# Design review of a helical minibinder against RraB

The site on the Bacteroidota ribonuclease E inhibitor RraB posed a mixed chemical problem. A binder had to cover nonpolar side chains on a helix, tyrosines on the strands and a serine-rich loop, all among carboxylates that are costly to take out of water.

Target sequence: MSQYITKESNNENIVEQKEMNGHTFSILIDKRYKEFEEVQLDFYFYSDDPVKLEKLAENLSSKGYEMDVVEESSSENEFVLDGTSIAINLSIENLNKWTTEMCNLGLSHDCEFSGWELEI

Starting binder, 91 residues: MSELKKEVLSLVEELLENYDSEDPEIQEKVAEIADKIVELVQKIDDVMFLDKIAKMRHSVKSGNKNNKVVIEALMEVKVLVRKKRKEKRKQ

This is the structural model for those sequences.
């Protein structure tokens, strides 16, 4: 079985995603969102095998997430899965907790959590 | 590659080379470049190209508050990518 990400790269990604969460949260509050507002986050995963992403999508769908179909990404042999989260209370603590859970779920499916956004 | 795509790519490369400067004149130029990128990407329909541009956001890993303009611009590109993918699926 080909490995796309490692536990080490996932730990690094968690750190990077939490740092980015601080920046993104600040942007959202400065623009049009309020802290503690209920939101649904748009997010995405990458992997080298569409079957890995399809299985991840099945898992997330079973938890109530809205999942799109797996598509080819901008790189050869790279695929992307987009989704929309269940309702999340917009705080840095909730974003960091959710981000960590998404990174770890991705790891268990050999998929990289690559971030989230809201329309601004 | 179209001239528009070449211009966007060149602007993103310049943005990434300069985003972390402490020089106020360079920071003002970075902001102008970021605004231009957001403007030009609206005219591009090539979703795979736009995703390539959005992924360059991951080169911005500094905790420096001066990089906020760059993060915002490339986040807007990723929002655009998601929007275009969803619209293609509904056709």
């Amino acid at each position: 079985m080909s490995q796309y990400i490692t536990k080490e790269s996932n730990n690094e990604n968690i750190v990077e995603q939490k740092e980015m969460n601080g920046h993104t949260f600040s942007i959202l509050i400065d623009k049009r969102y309020k802290e503690f507002e209920e939101v649904q986050l748009d997010f995405y995963f990458y992997s080298d095998d569409p079957v890995k992403l399809e299985k991840l999508a099945e898992n997330l769908s079973s938890k109530g997430y809205e999942m799109d179909v797996v598509e080819e990404s901008s790189s050869e042999n790279e695929f992307v899965l987009d989704g929309t989260s269940i309702a999340i209370n917009l705080s840095i603590e909730n974003l960091n907790k959710w981000t960590t859970e998404m990174c770890n779920l991705g790891l268990s499916h050999d998929c990289e959590f690559s971030g989230w956004e809201l329309e601004i | 590659m179209s001239e528009l795509k070449k211009e966007v790519l060149s602007l993103v490369e310049e943005l990434l080379e300069n985003y972390d400067s402490e020089d106020p004149e360079i920071q003002e130029k970075v902001a102008e470049i970021a605004d231009k990128i957001v403007e030009l990407v609206q005219k591009i329909d090539d979703v795979m190209f736009l995703d390539k541009i959005a992924k360059m956001r991951h080169s911005v890993k500094s905790g420096n508050k001066n990089n906020k303009v760059v993060i915002e611009a490339l986040m807007e590109v990723k929002v655009l990518v998601r929007k275009k993918r969803k619209e293609k699926r509904k056709q």

The structures and binding outcomes described here were all computed, and none was measured. The binder met the target mainly through helices 3 and 4. Each step changed the running best, initially the starting design.

## R89K

The R89K variant was predicted to bind about as tightly as the running best and was not kept. On helix 4, lysine preserved the salt bridges to target D68 and E71 but lost arginine's packing and its hydrogen bond to the target V69 backbone. Those extra contacts appeared dispensable.

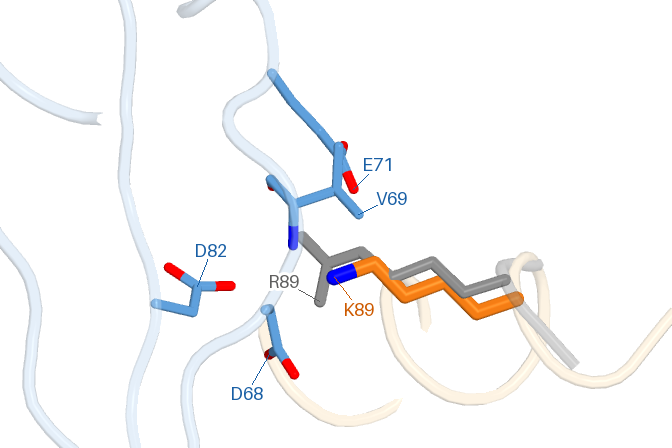
R89K near target D68, V69 and E71, with the old side chain gray, the new one orange and target residues blue. The close-ups each come from a single predicted structure, whose polar contacts are dashed; the text follows the consensus of the predictions, so the two can differ.

## D51Q+R85I

Owing to D51Q+R85I, the modelled complex weakened greatly. Binder D51, on helix 3, had hydrogen-bonded to target Y46 and S73, while R85, on helix 4, had formed salt bridges with target E71 and D82. The variant could not be placed reliably, and either change could have been responsible.

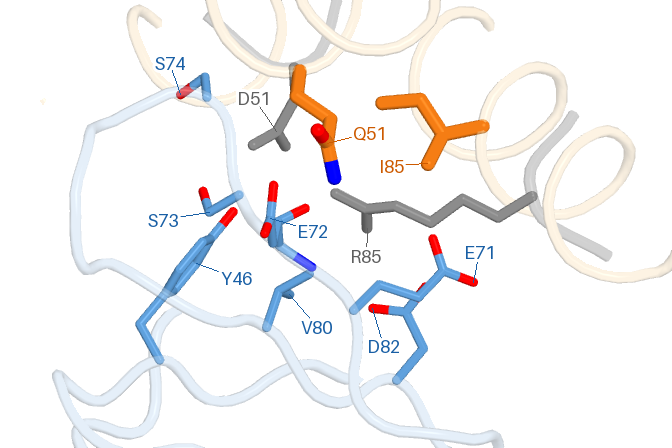
D51Q+R85I laid onto the earlier pose, near target Y46, E71, S73 and D82.

## D51A+K86I

Against the running best, D51A+K86I was predicted to bind far more weakly. No dependable binding geometry emerged. Alanine could not supply aspartate's hydrogen bonds, whereas binder K86, on helix 4, had only grazed target D68. That pointed to position 51 without isolating it.

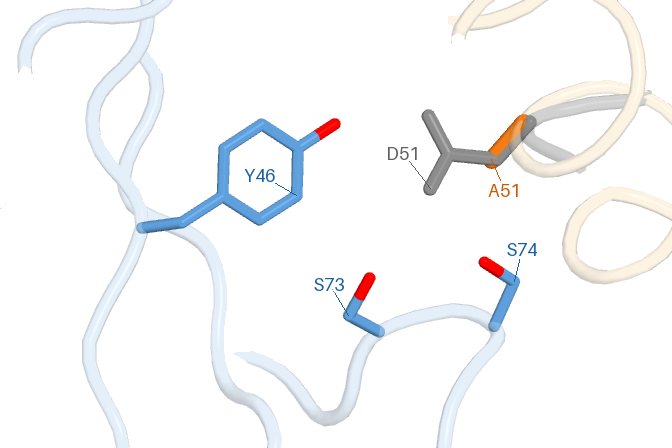
D51A laid onto the earlier pose, near target Y46, S73 and S74.

## G63D+L74F

With G63D+L74F, predicted binding improved, and the variant became the running best. Binder loop position 63 lost its backbone hydrogen bond to target E19, and position 74, on helix 4, had no steady target contact before or after. Elsewhere, binder S62 gained a backbone hydrogen bond to target H23 and binder M75 reached target I27, although polar links to target S26 and E71 lapsed. A small repositioning may have helped, but the contacts gave no clear explanation.

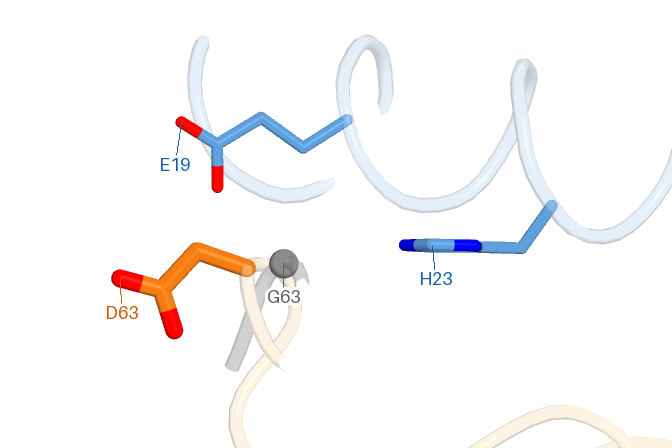
G63D near target E19 and H23.

## M48Q+N67S

M48Q+N67S likely left complex formation much the same in the model, and was not kept. On helix 3, methionine had rested against target S73 and S74; glutamine stayed against S73 and hydrogen-bonded to its backbone. Binder position 67, on helix 4, lost only a marginal contact with target H23.

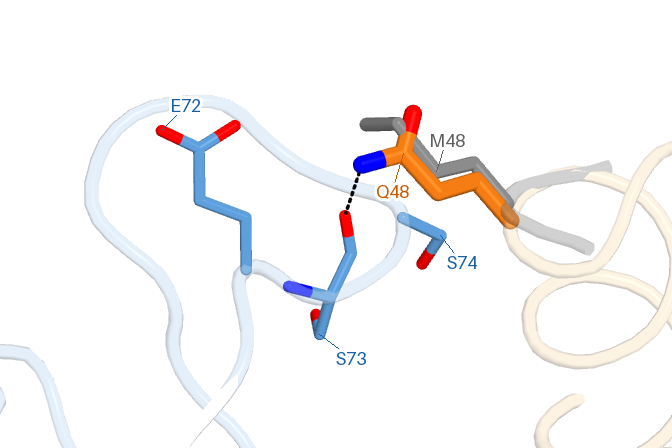
M48Q near target E72, S73 and S74.

## M48Y+D51M

The M48Y+D51M variant was predicted to bind less tightly than the running best. Binder Y48 shifted its packing to target E72. Binder M51 lay against target S73 and V80, without aspartate's hydrogen bonds to target Y46 and S73. Nonpolar contact seemed a poor substitute among these hydroxyls, although the new tyrosine may have contributed.

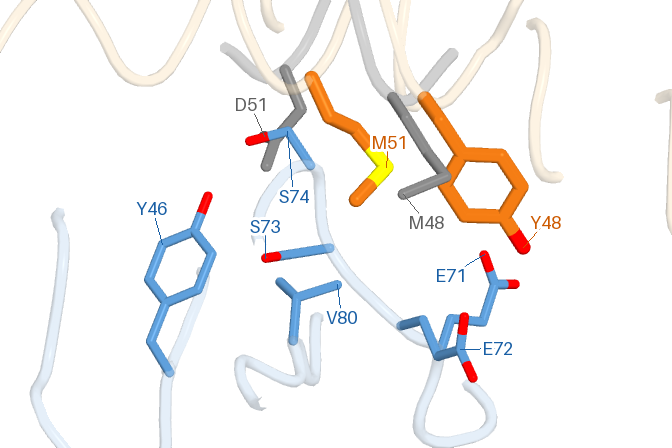
M48Y+D51M near target Y46, E72, S73 and V80.

## K52Y+R82N

Owing to K52Y+R82N, the computed complex weakened. Binder position 52, on helix 3, only brushed target S74 with either side chain. Binder R82, on helix 4, had paired with target D42 and D68 and hydrogen-bonded to target T84 and the G83 backbone. The shorter, neutral asparagine reached only target D42 and Y44, so losing that network was the likelier cause, despite a new salt bridge from binder K86 to target D42.

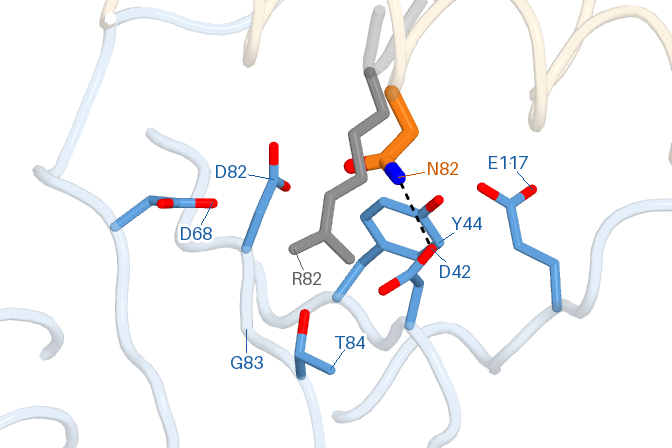
R82N near target D42, Y44, D68, G83 and T84.

## N67D+R85L

Compared with the running best, N67D+R85L bound more weakly in the prediction. Binder R85 had lain against target V80 and D82 and formed a salt bridge with the latter; leucine scarcely reached the target. Binder D67 made no lasting contact, which left the missing positive charge as the main suspect.

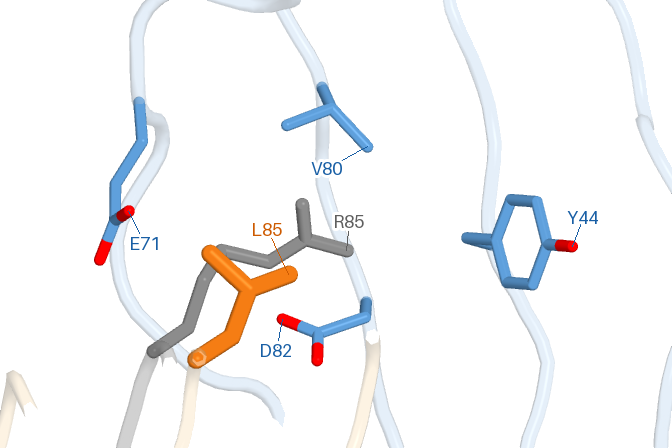
R85L near target E71, V80 and D82.

## R85M

With R85M alone, predicted binding suffered badly. Methionine, long but uncharged, lost the salt bridge to target D82 and the packing against target V80. This isolated the importance of binder position 85, although the contacts did not explain why the leucine-containing variant had lost less.

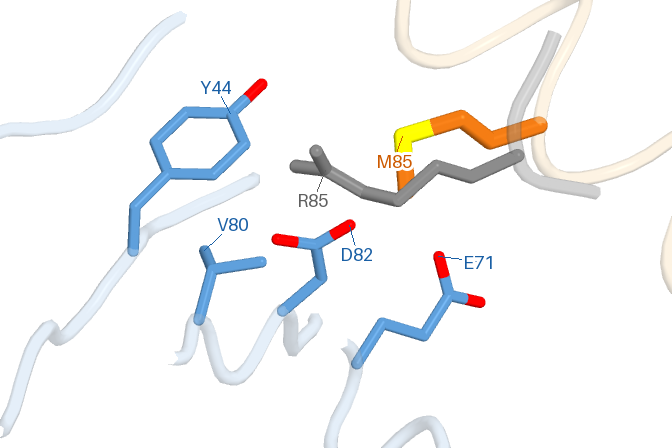
R85M near target E71, V80 and D82.

## K55L+R57N

K55L+R57N was predicted to disfavor complex formation strongly, and the variant's placement was uncertain. On helix 3, K55 had lain against target Y46, hydrogen-bonded to target S74 and paired with target E78. Leucine could offer neither polar interaction. Binder R57 had hardly met target M20, so K55L was the more plausible cause.

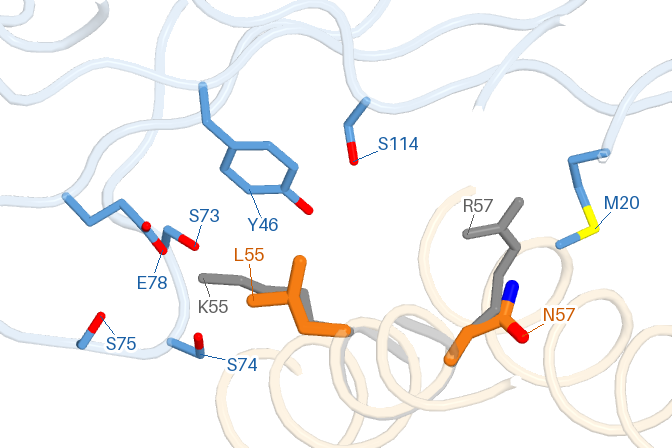
K55L+R57N laid onto the earlier pose, near target M20, Y46, S74 and E78.

## S62D+M75F

The S62D+M75F variant was predicted to bind far less tightly, with no reliable placement. Binder loop residue S62 had hydrogen-bonded to target E19, which an aspartate might repel. Binder M75, on helix 4, had fitted among target T24, I27 and I120, where a rigid ring might clash. The two effects could not be separated.

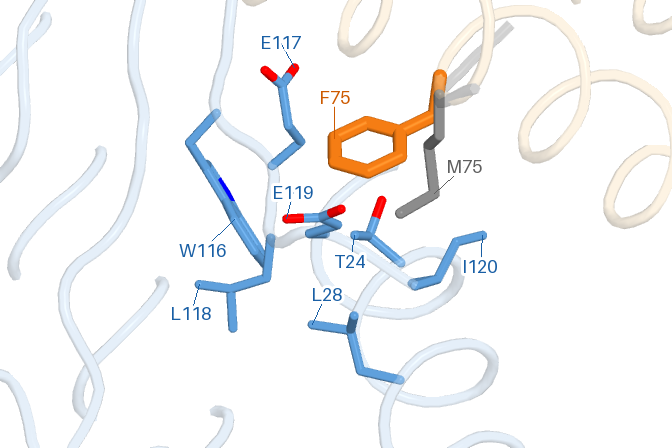
M75F laid onto the earlier pose, near target T24, E117 and I120.

## R85K

After R85K, the modelled complex stayed about as strong, and arginine was retained. Lysine lost the packing against target V80 but kept the salt bridge to target D82. Since every variant with a nonpolar residue here had fared worse, positive charge appeared to be the requirement.

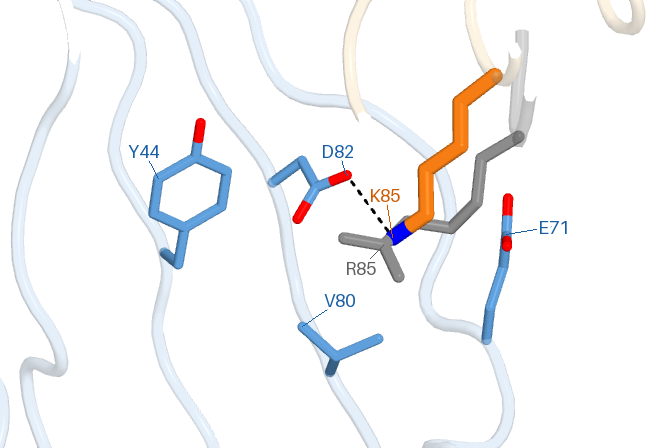
R85K near target E71, V80 and D82.

## K78R

Against the running best, K78R was predicted to bind far more tightly, and it was carried forward. On helix 4, arginine kept lysine's packing against target Y44 and E117 and exchanged a hydrogen bond to target Y46 for a salt bridge to target D82. Its longer reach and broad charged tip probably allowed that pairing. Binder D51 also gained hydrogen bonds to target S74.

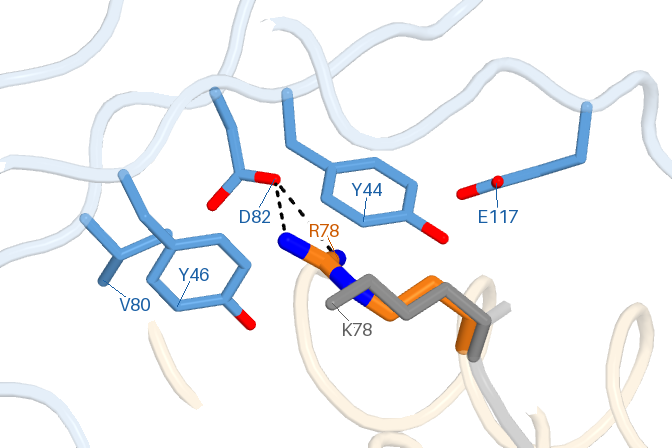
K78R near target Y44, Y46, D82 and E117.

## R78I+K86Q

With R78I+K86Q, computed binding suffered. Isoleucine still lay against target Y44 and E117 but could not pair with target D82. Binder position 86 remained at the fringe of target D68. This suggested that packing alone was insufficient at position 78.

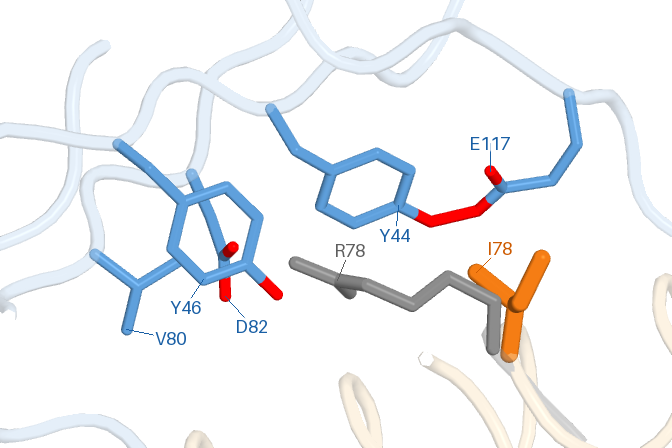
R78I near target Y44, D82 and E117.

## N64D

N64D likely left modelled complex formation about unchanged, and was not kept. Both side chains at this binder loop position merely skimmed target H23, so the added charge probably had little to act on.

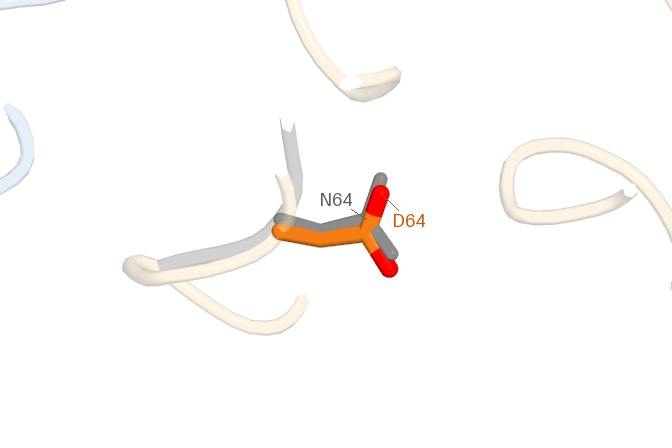
N64D, with no target residue close enough to be drawn.

## K68W+M75Y

The K68W+M75Y variant was predicted to bind much less tightly than the running best. On helix 4, W68 lay against target I27 and K31 but lost lysine's hydrogen bond to target S26. Binder Y75 left methionine's contacts with target T24 and I27 and lay along target E117, L118 and E119. Neighboring binder residues lost packing against target H23 and I27, suggesting that the bulky rings disturbed the fit between the helices.

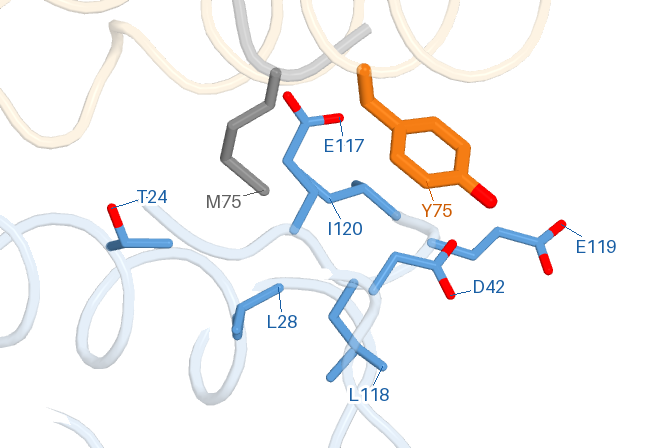
M75Y near target T24, E117, L118 and E119.

## H58R+E76K

Owing to H58R+E76K, the predicted complex strengthened, and both changes were kept. On helix 3, H58 had no steady target contact in the running best, whereas arginine formed a salt bridge with target E112. On helix 4, position 76 touched target I120 before and after, but its charge reversal may have suited the acidic surface. Neither change was tested alone.

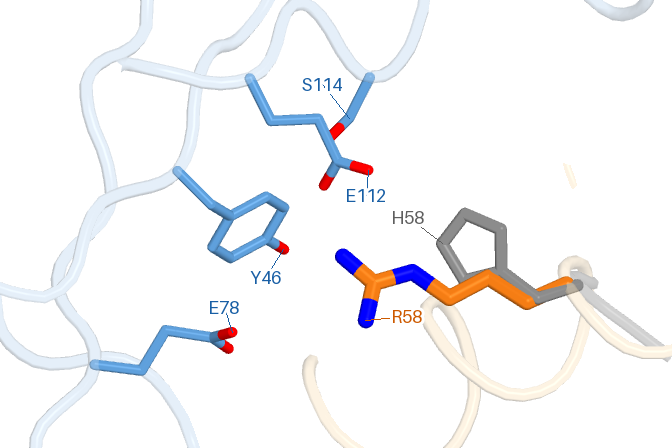
H58R near target Y46, E78, E112 and S114.

## The final design

The overall best carried H58R+G63D+L74F+E76K+K78R. It was predicted to bind far better than the start, with a confidently modelled interface.

Final sequence: MSELKKEVLSLVEELLENYDSEDPEIQEKVAEIADKIVELVQKIDDVMFLDKIAKMRRSVKSDNKNNKVVIEAFMKVRVLVRKKRKEKRKQ

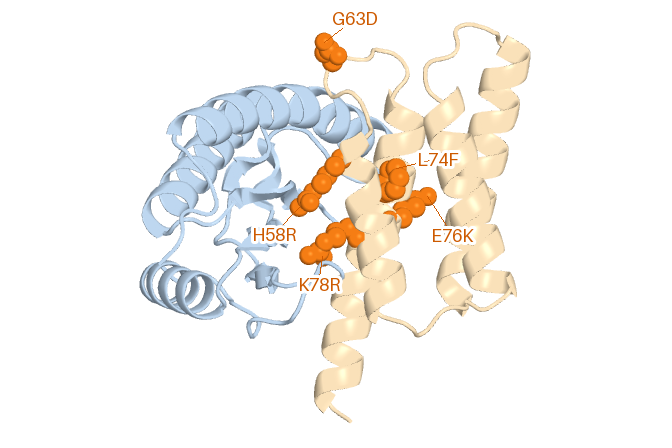
The final complex, with the target pale blue, the binder pale orange and side chains that differ from the start as orange spheres.

## What this target wants from a binder

The predictions favored long, positively charged side chains that reached the target's carboxylates. On binder helix 4, these were arginine at 78 for target D82 and E117, arginine at 82 for target D42 and D68, and either arginine or lysine at 85 and 89. On helix 3, the favored design paired K55 with target E78 and R58 with target E112, although the evidence at 55, 58 and 82 came only from paired changes.

The models also favored keeping binder D51 among the target's hydroxyls, a small neutral S62 beside target E19, and a flexible M75. Binder I71, never varied, covered target M20, H23 and I27. Binder positions 48, 64 and 67 tolerated the polar changes Q, D and S, respectively.

The clearest thing to avoid was a nonpolar residue at binder position 85. Paired changes also argued against removing the charge at 51, 55, 78 or 82, putting an acid at 62, or placing aromatic rings at 68 and 75.